# Tuning a minibinder against a CRP/FNR family regulator

The target is a CRP/FNR family anaerobic transcriptional regulator from Alteromonadales: MSLDINKVVIKTSLTSCFGSHFKEVEGANAFIDELAEDAEEVSFAQGEYVFREKDAPEYVYIPESGSLMLERSTASGSRQVFAFLFTGNLAGLSENVSYSFSAKALTNCVVIRISRKLMQDIFDKYPAVAKRYHDVTGHILSLILDQLFIMGQKSAHQRLAHFLLDMEHRLGRGTHRFLLPMSRQDIADYLGMSLETASRGFSKLKKDGLISIESNYQITVTDSEKLISYAD

The starting design is a 73-residue minibinder: MRLTFREFFSLIDTIFAYFIEFKQLFLQANDDDDDPSESKTREFIDLLREFMEFLRNHGLDDALERFLERFER

Co-folded model of the target and the binder:
């Protein structure tokens, strides 16, 4: 049996979605092997929708490279942004007749696509993996609860500071410098503020020496301790 | 008790439905320069209580406990 480099990459991406100790779960390797046999790599150009909130949830998606944004339209036609997804994050989790969110490529992306029906068939074969999904639910919930805390307790400027620290952690690769893949309008919609308020927030953080902005989306956190204090 | 695929994804859908409703309430109340009305604040708190009860009823006590610790009450 020869090693397939594409299968190794797919299996690595699938494994990372389920947490750091997933390999220790009984049946985890067999579960990943079965998913990987039917998994497909699909490319999306920047600005393309991977799926839309009205589509039937036929697939689950996992970014292998690039970034996605989860959004919805309201009845009034305005936009709400719910999450930014990067490598290893899961998208398209739904048992409803349609997806809860639209997923838009913020960059050119390669995503892994898995049939929901196949995932269901395989999931039910591995009871230890099924038990692990309670832990995955807790992780997703913690992220949502963090967002609710910030929305309920923080000013617009504090929310922006918290967002930049989160992006530094998720995108900085251990440094203080990172590229934001989303627009200022996307950030404003995500944080529940106007574009003007977001722009003023960036300007204030720059003026106060907490960040520098080198080009359109390239950010450096120049005083991490002060930015952390500012986010409190 | 072991969750089936449908039960797991249905739980996630319900959590997402709460999150969507929370965000809508927040965005209506807090478009930066408006103080939230007493009625909108009460709606948010009522929804939060409903969500906390949902979490408790589904055995998600650890996540709820970590959330409550953030408020330090």
């Amino acid at each position: 049996m020869s090693l397939d480099i594409n299968k190794v990459v797919i299996k690595t991406s699938l494994t990372s979605c389920f947490g750091s100790h997933f390999k220790e779960v009984e049946g985890a390797n067999a579960f990943i092997d079965e998913l990987a046999e039917d998994a497909e790599e699909v490319s999306f150009a920047q600005g393309e929708y991977v799926f839309r909130e009205k589509d039937a949830p036929e697939y689950v998606y996992i970014p292998e490279s690039g970034s996605l944004m989860l959004e919805r339209s309201t009845a009034s036609g305005s936009r709400q942004v719910f999450a930014f997804l990067f490598t290893g994050n899961l998208a398209g989790l739904s048992e409803n007749v349609s997806y809860s969110f639209s997923a838009k490529a913020l960059t050119n992306c390669v995503v892994i696509r898995i049939s929901r029906k196949l995932m269901q068939d395989i999931f039910d074969k591995y009871p230890a993996v099924a038990k692990r999904y309670h832990d995955v639910t807790g992780h997703i919930l913690s992220l949502i609860l963090d967002q609710l805390f910030i929305m309920g307790q923080k000013s617009a400027h504090q929310r922006l500071a918290h967002f930049l620290l989160d992006m530094e952690h998720r995108l900085g690769r251990g440094t203080h410098r990172f590229l934001l893949p989303m627009s200022r309008q996307d950030i404003a919609d995500y944080l529940g503020m106007s574009l003007e308020t977001a722009s003023r927030g960036f300007s204030k953080l720059k003026k106060d020496g907490l960040i520098s902005i080198e080009s359109n989306y390239q950010i450096t956190v120049t005083d991490s301790e002060k930015l952390i204090s500012y986010a409190d | 008790m072991r969750l089936t695929f449908r039960e797991f994804f249905s739980l996630i859908d319900t959590i997402f439905a709460y999150f969507i409703e929370f965000k809508q309430l927040f965005l209506q109340a807090n478009d930066d320069d408006d103080d939230p009305s007493e009625s909108k604040t009460r709606e948010f708190i009522d929804l939060l209580r409903e969500f906390m009860e949902f979490l408790r009823n589904h055995g998600l006590d650890d996540a709820l406990e970590r959330f409550l610790e953030r408020f330090e009450r």

The binder's first helix runs from a patch around target F123 and Y133, past target L93 and F101, to target F82 and M151. Its second and third helices meet a helical target surface bearing L141, L145 and F149.

Every structure and binding outcome here is a computational prediction rather than a measurement. Each mutant is compared with the baseline, the best design so far. Swaps always refer to the binder.

## F8Q + L60F

Once F8Q + L60F is in the sequence, predicted affinity is higher. In helix 1, F8 rested against target Y133. Glutamine keeps that contact, reaches target F123 and H134, and hydrogen-bonds to the backbone of target A130. At loop position 60, phenylalanine retains leucine's contacts with target T137 and L141 while also covering H134 and G138. Either the amide or the broader ring could be responsible. Both enter the baseline.

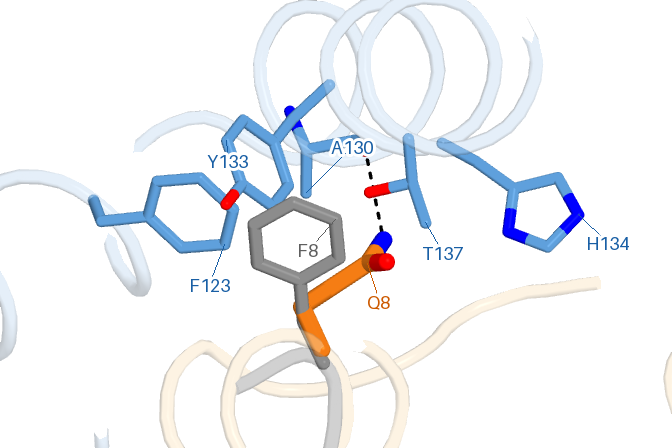
F8Q near target F123, A130, Y133 and H134, with the old side chain gray, the new one orange and target residues blue. The close-ups each come from a single predicted structure, whose polar contacts are dashed; the description keeps to bonds found in a majority of the models.

## L11N + F67M

With L11N + F67M, the baseline is expected to remain the better binder. L11 in helix 1 only grazed the target, and asparagine makes no lasting contact. In helix 3, F67 lay against target L145 and F149, but methionine holds only L145. Losing the contact between aromatic rings is a plausible cost.

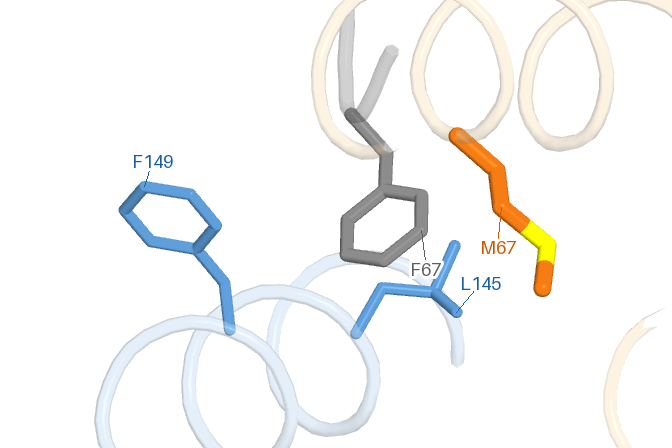
F67M beside target L145 and F149.

## L11I + A63L

For L11I + A63L, we'd expect binding about on par with the baseline's. Position 11 stays at the fringe. In helix 3, leucine settles against target G138, L141 and S142, where alanine hardly reached the surface. Extra contact brings no clear benefit here, and neither swap is kept.

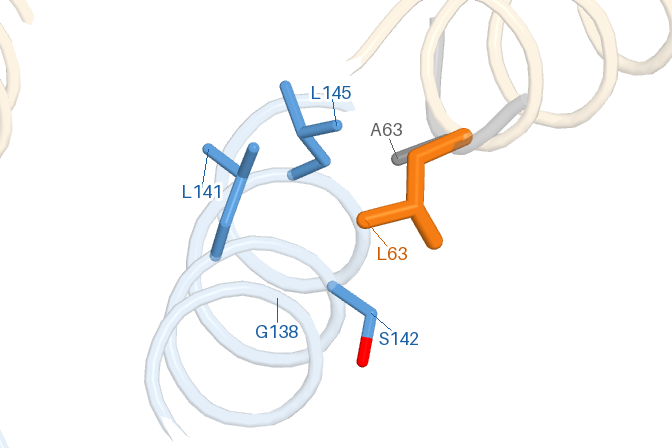
A63L with target G138, L141, S142 and L145.

## I15F + F16I + F26Q + R70V

Modelled binding for I15F + F16I + F26Q + R70V shows a large loss relative to the baseline. In helix 1, position 15 still touches target L141, while position 16 keeps target F101 but trades I144 for F82. Q26 stays on target M151, adding a backbone hydrogen bond. In helix 3, valine cannot make R70's salt bridge to target D146. That lost charge pair and the smaller side chain at 16 are likely suspects.

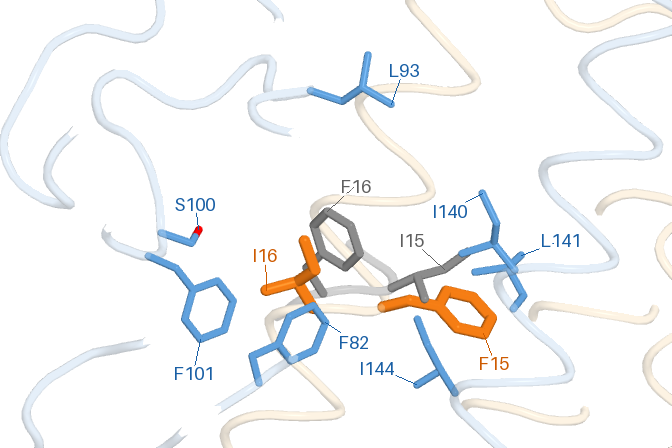
F16I and I15F among target F82, L93, F101, L141 and I144.

## Q8D + I20L

Once Q8D + I20L is in place, predicted affinity is far lower, and no reliable bound arrangement emerges. Aspartate is shorter than glutamine and cannot donate its hydrogen bond to target A130. Leucine alters the branching where binder I20 fitted against target R72, F82 and F101. Without a dependable structure, these explanations remain guesses.

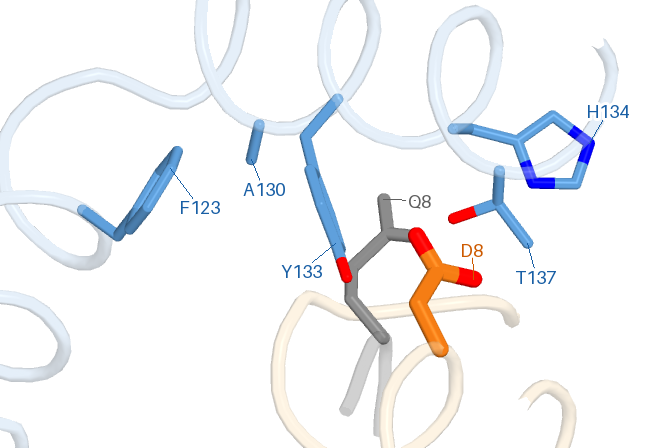
Q8D near target F123, A130, Y133 and H134.

## K23P + F67Y

If K23P + F67Y goes ahead, the baseline is predicted to be much the better binder. The mutant's placement is uncertain. Binder K23 hydrogen-bonded to the backbone of target V81 and Y190; proline cannot, and it may also distort helix 1. Tyrosine adds a hydroxyl to the ring that faced target L145 and F149.

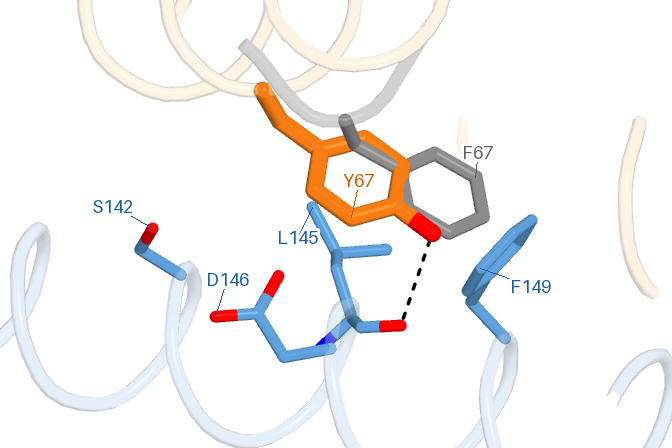
F67Y with target S142, L145, D146 and F149.

## F5W + F9E + K23R + H58F

For F5W + F9E + K23R + H58F, we'd expect stronger binding than the baseline's. In helix 1, tryptophan keeps target M119, Q120 and F123, leaves R116, and reaches L93 and Y133. Position 9 gives up hydrophobic contacts, including target V60 and L93, for a salt bridge with target R116.

Arginine at 23, with its multiple donors, extends lysine's backbone hydrogen bonding to target D189. Loop residue 58, previously just brushing target H134, now packs against it and hydrogen-bonds through the binder backbone. Each change is chemically sensible, but none is tested alone. All four join the baseline.

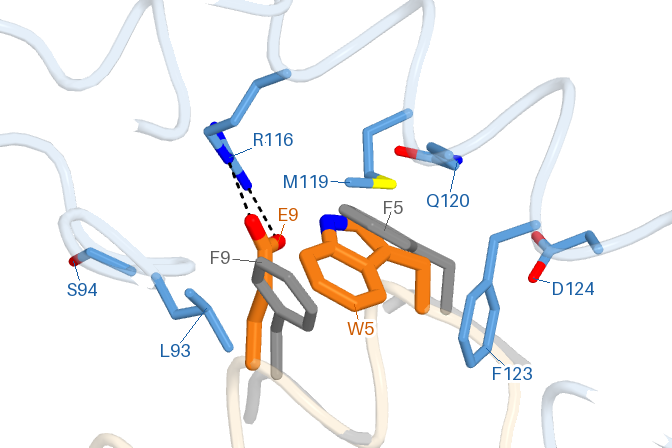
F5W and F9E among target L93, R116, M119, Q120 and F123.

## D13S + Q24L + N30E + F71L

Modelled binding for D13S + Q24L + N30E + F71L shows a gain over the baseline. In helix 1, serine keeps aspartate's hydrogen bond to the backbone of target E95 but stops packing on S94. Removing a negative charge near that glutamate may ease repulsion. Positions 24 and 30 remain peripheral, and leucine at 71 preserves phenylalanine's contacts with target F149 and Q153. The contacts offer no clear explanation. All four swaps carry forward.

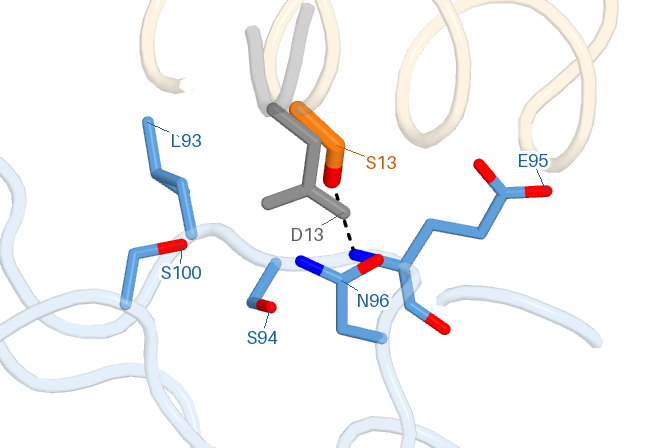
D13S beside target S94, E95 and N96.

## E9M + F16V + D31L + F67I

Once E9M + F16V + D31L + F67I is introduced, predicted affinity is much lower. Methionine touches target L93 but forfeits the salt bridge to R116. Valine at 16 holds only target F101, whereas phenylalanine also reached L93 and I144. Loop position 31 stays away from the target, and I67 retains target L145 and F149. The changes at 9 and 16 seem the likeliest causes.

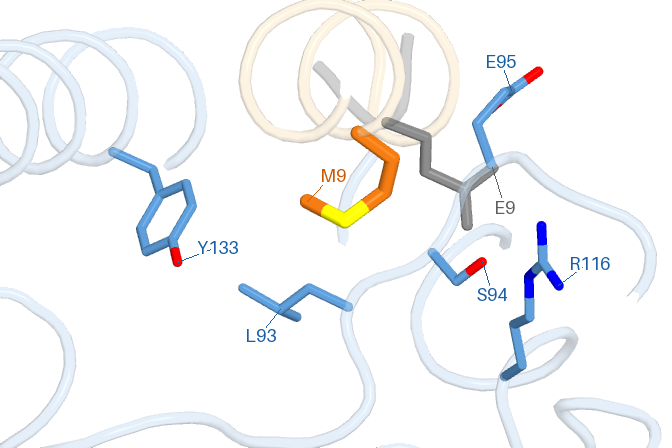
E9M near target L93, E95 and R116.

## R2N + R6K

With R2N + R6K, the baseline is predicted to be roughly matched. Near the binder's N-terminus, asparagine keeps target P127 but loses A130. Lysine at 6 skims target Q120, as arginine did. These edge positions appear tolerant, and the baseline stays.

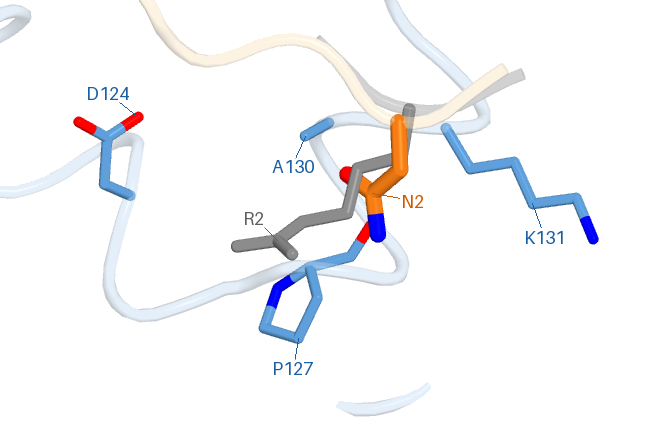
R2N with target D124, P127, A130 and K131.

## M1W + W5L + R6S + F26Q

For M1W + W5L + R6S + F26Q, we'd expect far weaker binding than the baseline's, and the model finds no convincing complex. Binder M1 touched target H134, and R6 was marginal. Leucine probably cannot fill tryptophan's space among target M119, F123 and Y133. Glutamine replaces the ring that covered target L148, M151 and G152, so both ends of helix 1 may lose support.

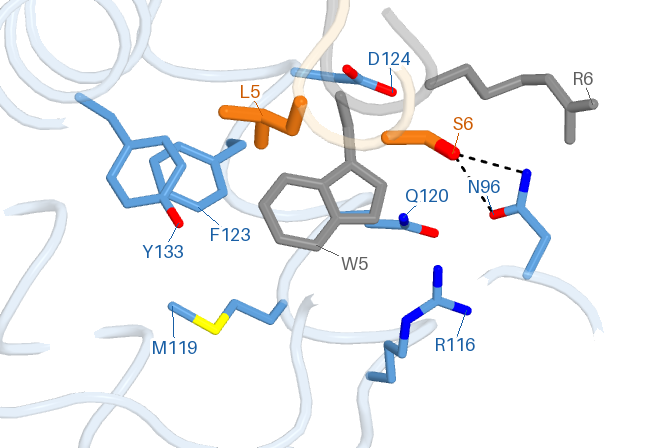
W5L and R6S near target M119, Q120, F123 and Y133.

## E9D + L27I + L55M + L71V

Modelled binding for E9D + L27I + L55M + L71V shows a large loss, with no trustworthy binding position. The swaps look conservative, but aspartate may be too short for E9's salt bridge to target R116. Binder L27 was peripheral, L55 in helix 2 touched target L141, and L71 met target F149 and Q153. The cause cannot be isolated.

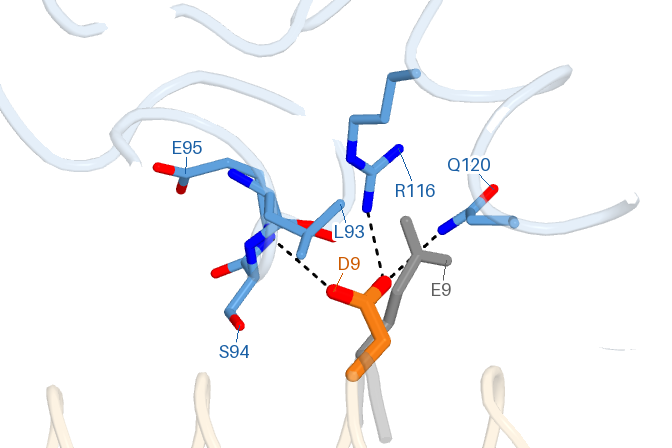
E9D near target E95, R116 and Q120.

## S10A + D32E + F60T + F67W

Once S10A + D32E + F60T + F67W is in the sequence, predicted affinity is far lower, and the binder cannot be placed with confidence. Binder S10 and D32 had little or no target contact. Threonine is probably too small to replace F60 across target H134, T137, G138 and L141, while tryptophan may crowd target L145 and F149.

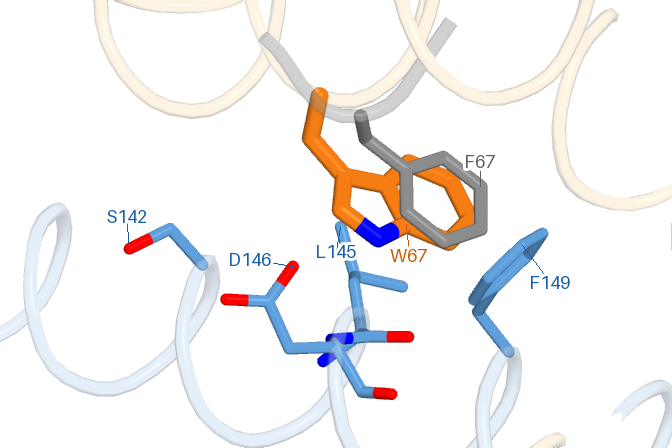
F67W beside target L145, D146 and F149.

## R6P + F19V + D33E + F67Y

If R6P + F19V + D33E + F67Y goes ahead, the baseline is expected to bind better. Proline now packs against target Q120 but may strain the start of helix 1. Valine at 19 retains target F82, I144 and L148 while losing Q147. Loop position 33 remains out of contact. Tyrosine at 67 keeps target L145 and F149 and adds L148, so it can be accommodated, which suggests proline was the greater problem in K23P + F67Y.

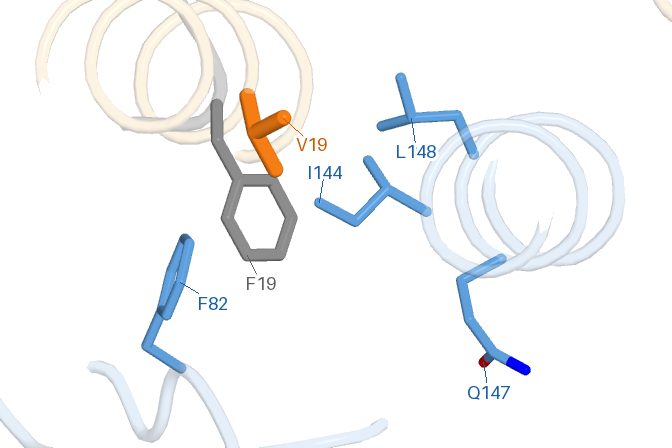
F19V among target F82, I144, Q147 and L148.

## F16M + L24D + F58G + R70M

For F16M + L24D + F58G + R70M, we'd expect much weaker binding than the baseline's. Methionine at 16 keeps target F101 and gains F82 but loses L93 and I144. D24 gains a hydrogen bond to target Q80, while G58 loses the one to target H134. M70 packs on target L148 and F149 without arginine's salt bridge to D146. The new contacts apparently cannot offset the losses.

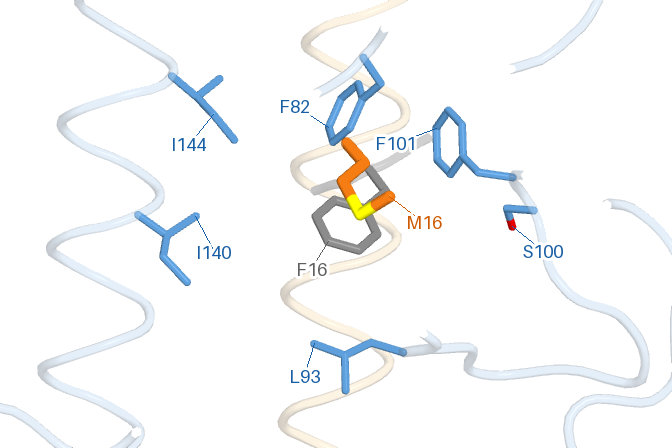
F16M among target F82, L93, F101 and I144.

## The best design

The best design combines F5W + F8Q + F9E + D13S + K23R + Q24L + N30E + H58F + L60F + F71L. It is predicted to bind far better than the starting design, with a confidently modelled interface.

Its sequence is: MRLTWREQESLISTIFAYFIEFRLLFLQAEDDDDDPSESKTREFIDLLREFMEFLRNFGFDDALERFLERLER

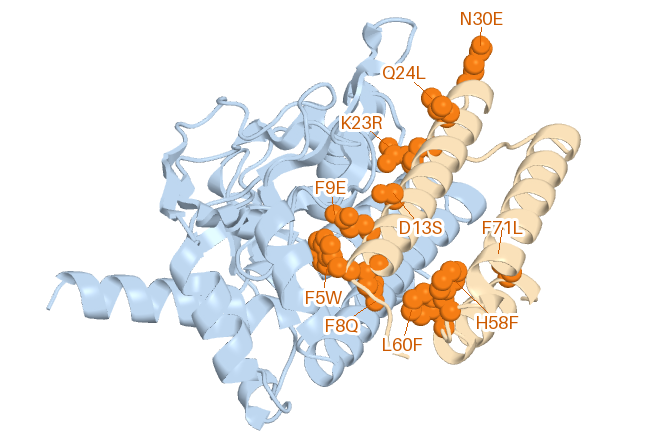
The final complex, with the target pale blue, the binder pale orange and side chains that differ from the start as orange spheres.

## What this target wants

Because swaps came in groups, these preferences are inferences. The predictions favor a hydrophobic stripe along binder helix 1: tryptophan at 5 against target M119, F123 and Y133, isoleucine at 12 and 20, and phenylalanine at 16, 19 and 26 across target F101, F82, I144 and L148. Beyond that helix, they favor phenylalanine at 58 and 60 near target H134, phenylalanine at 67 against target L145 and F149, and leucine at 55 and 71.

They also favor polar side chains with specific partners: binder Q8 near target H134 and T137, E9 with target R116, S13 with the backbone of target E95, R23 with the backbone of target V81, D189 and Y190, and R70 with target D146.

The predictions argue against proline in helix 1, shortening or neutralizing the salt-bridge residues, and shrinking the central rings. Position 16 stands out: every replacement tried loses target I144 and belongs to a mutant predicted to bind far worse. Binder positions 2, 6, 11 and 63 appear to accept modest changes, with little to gain.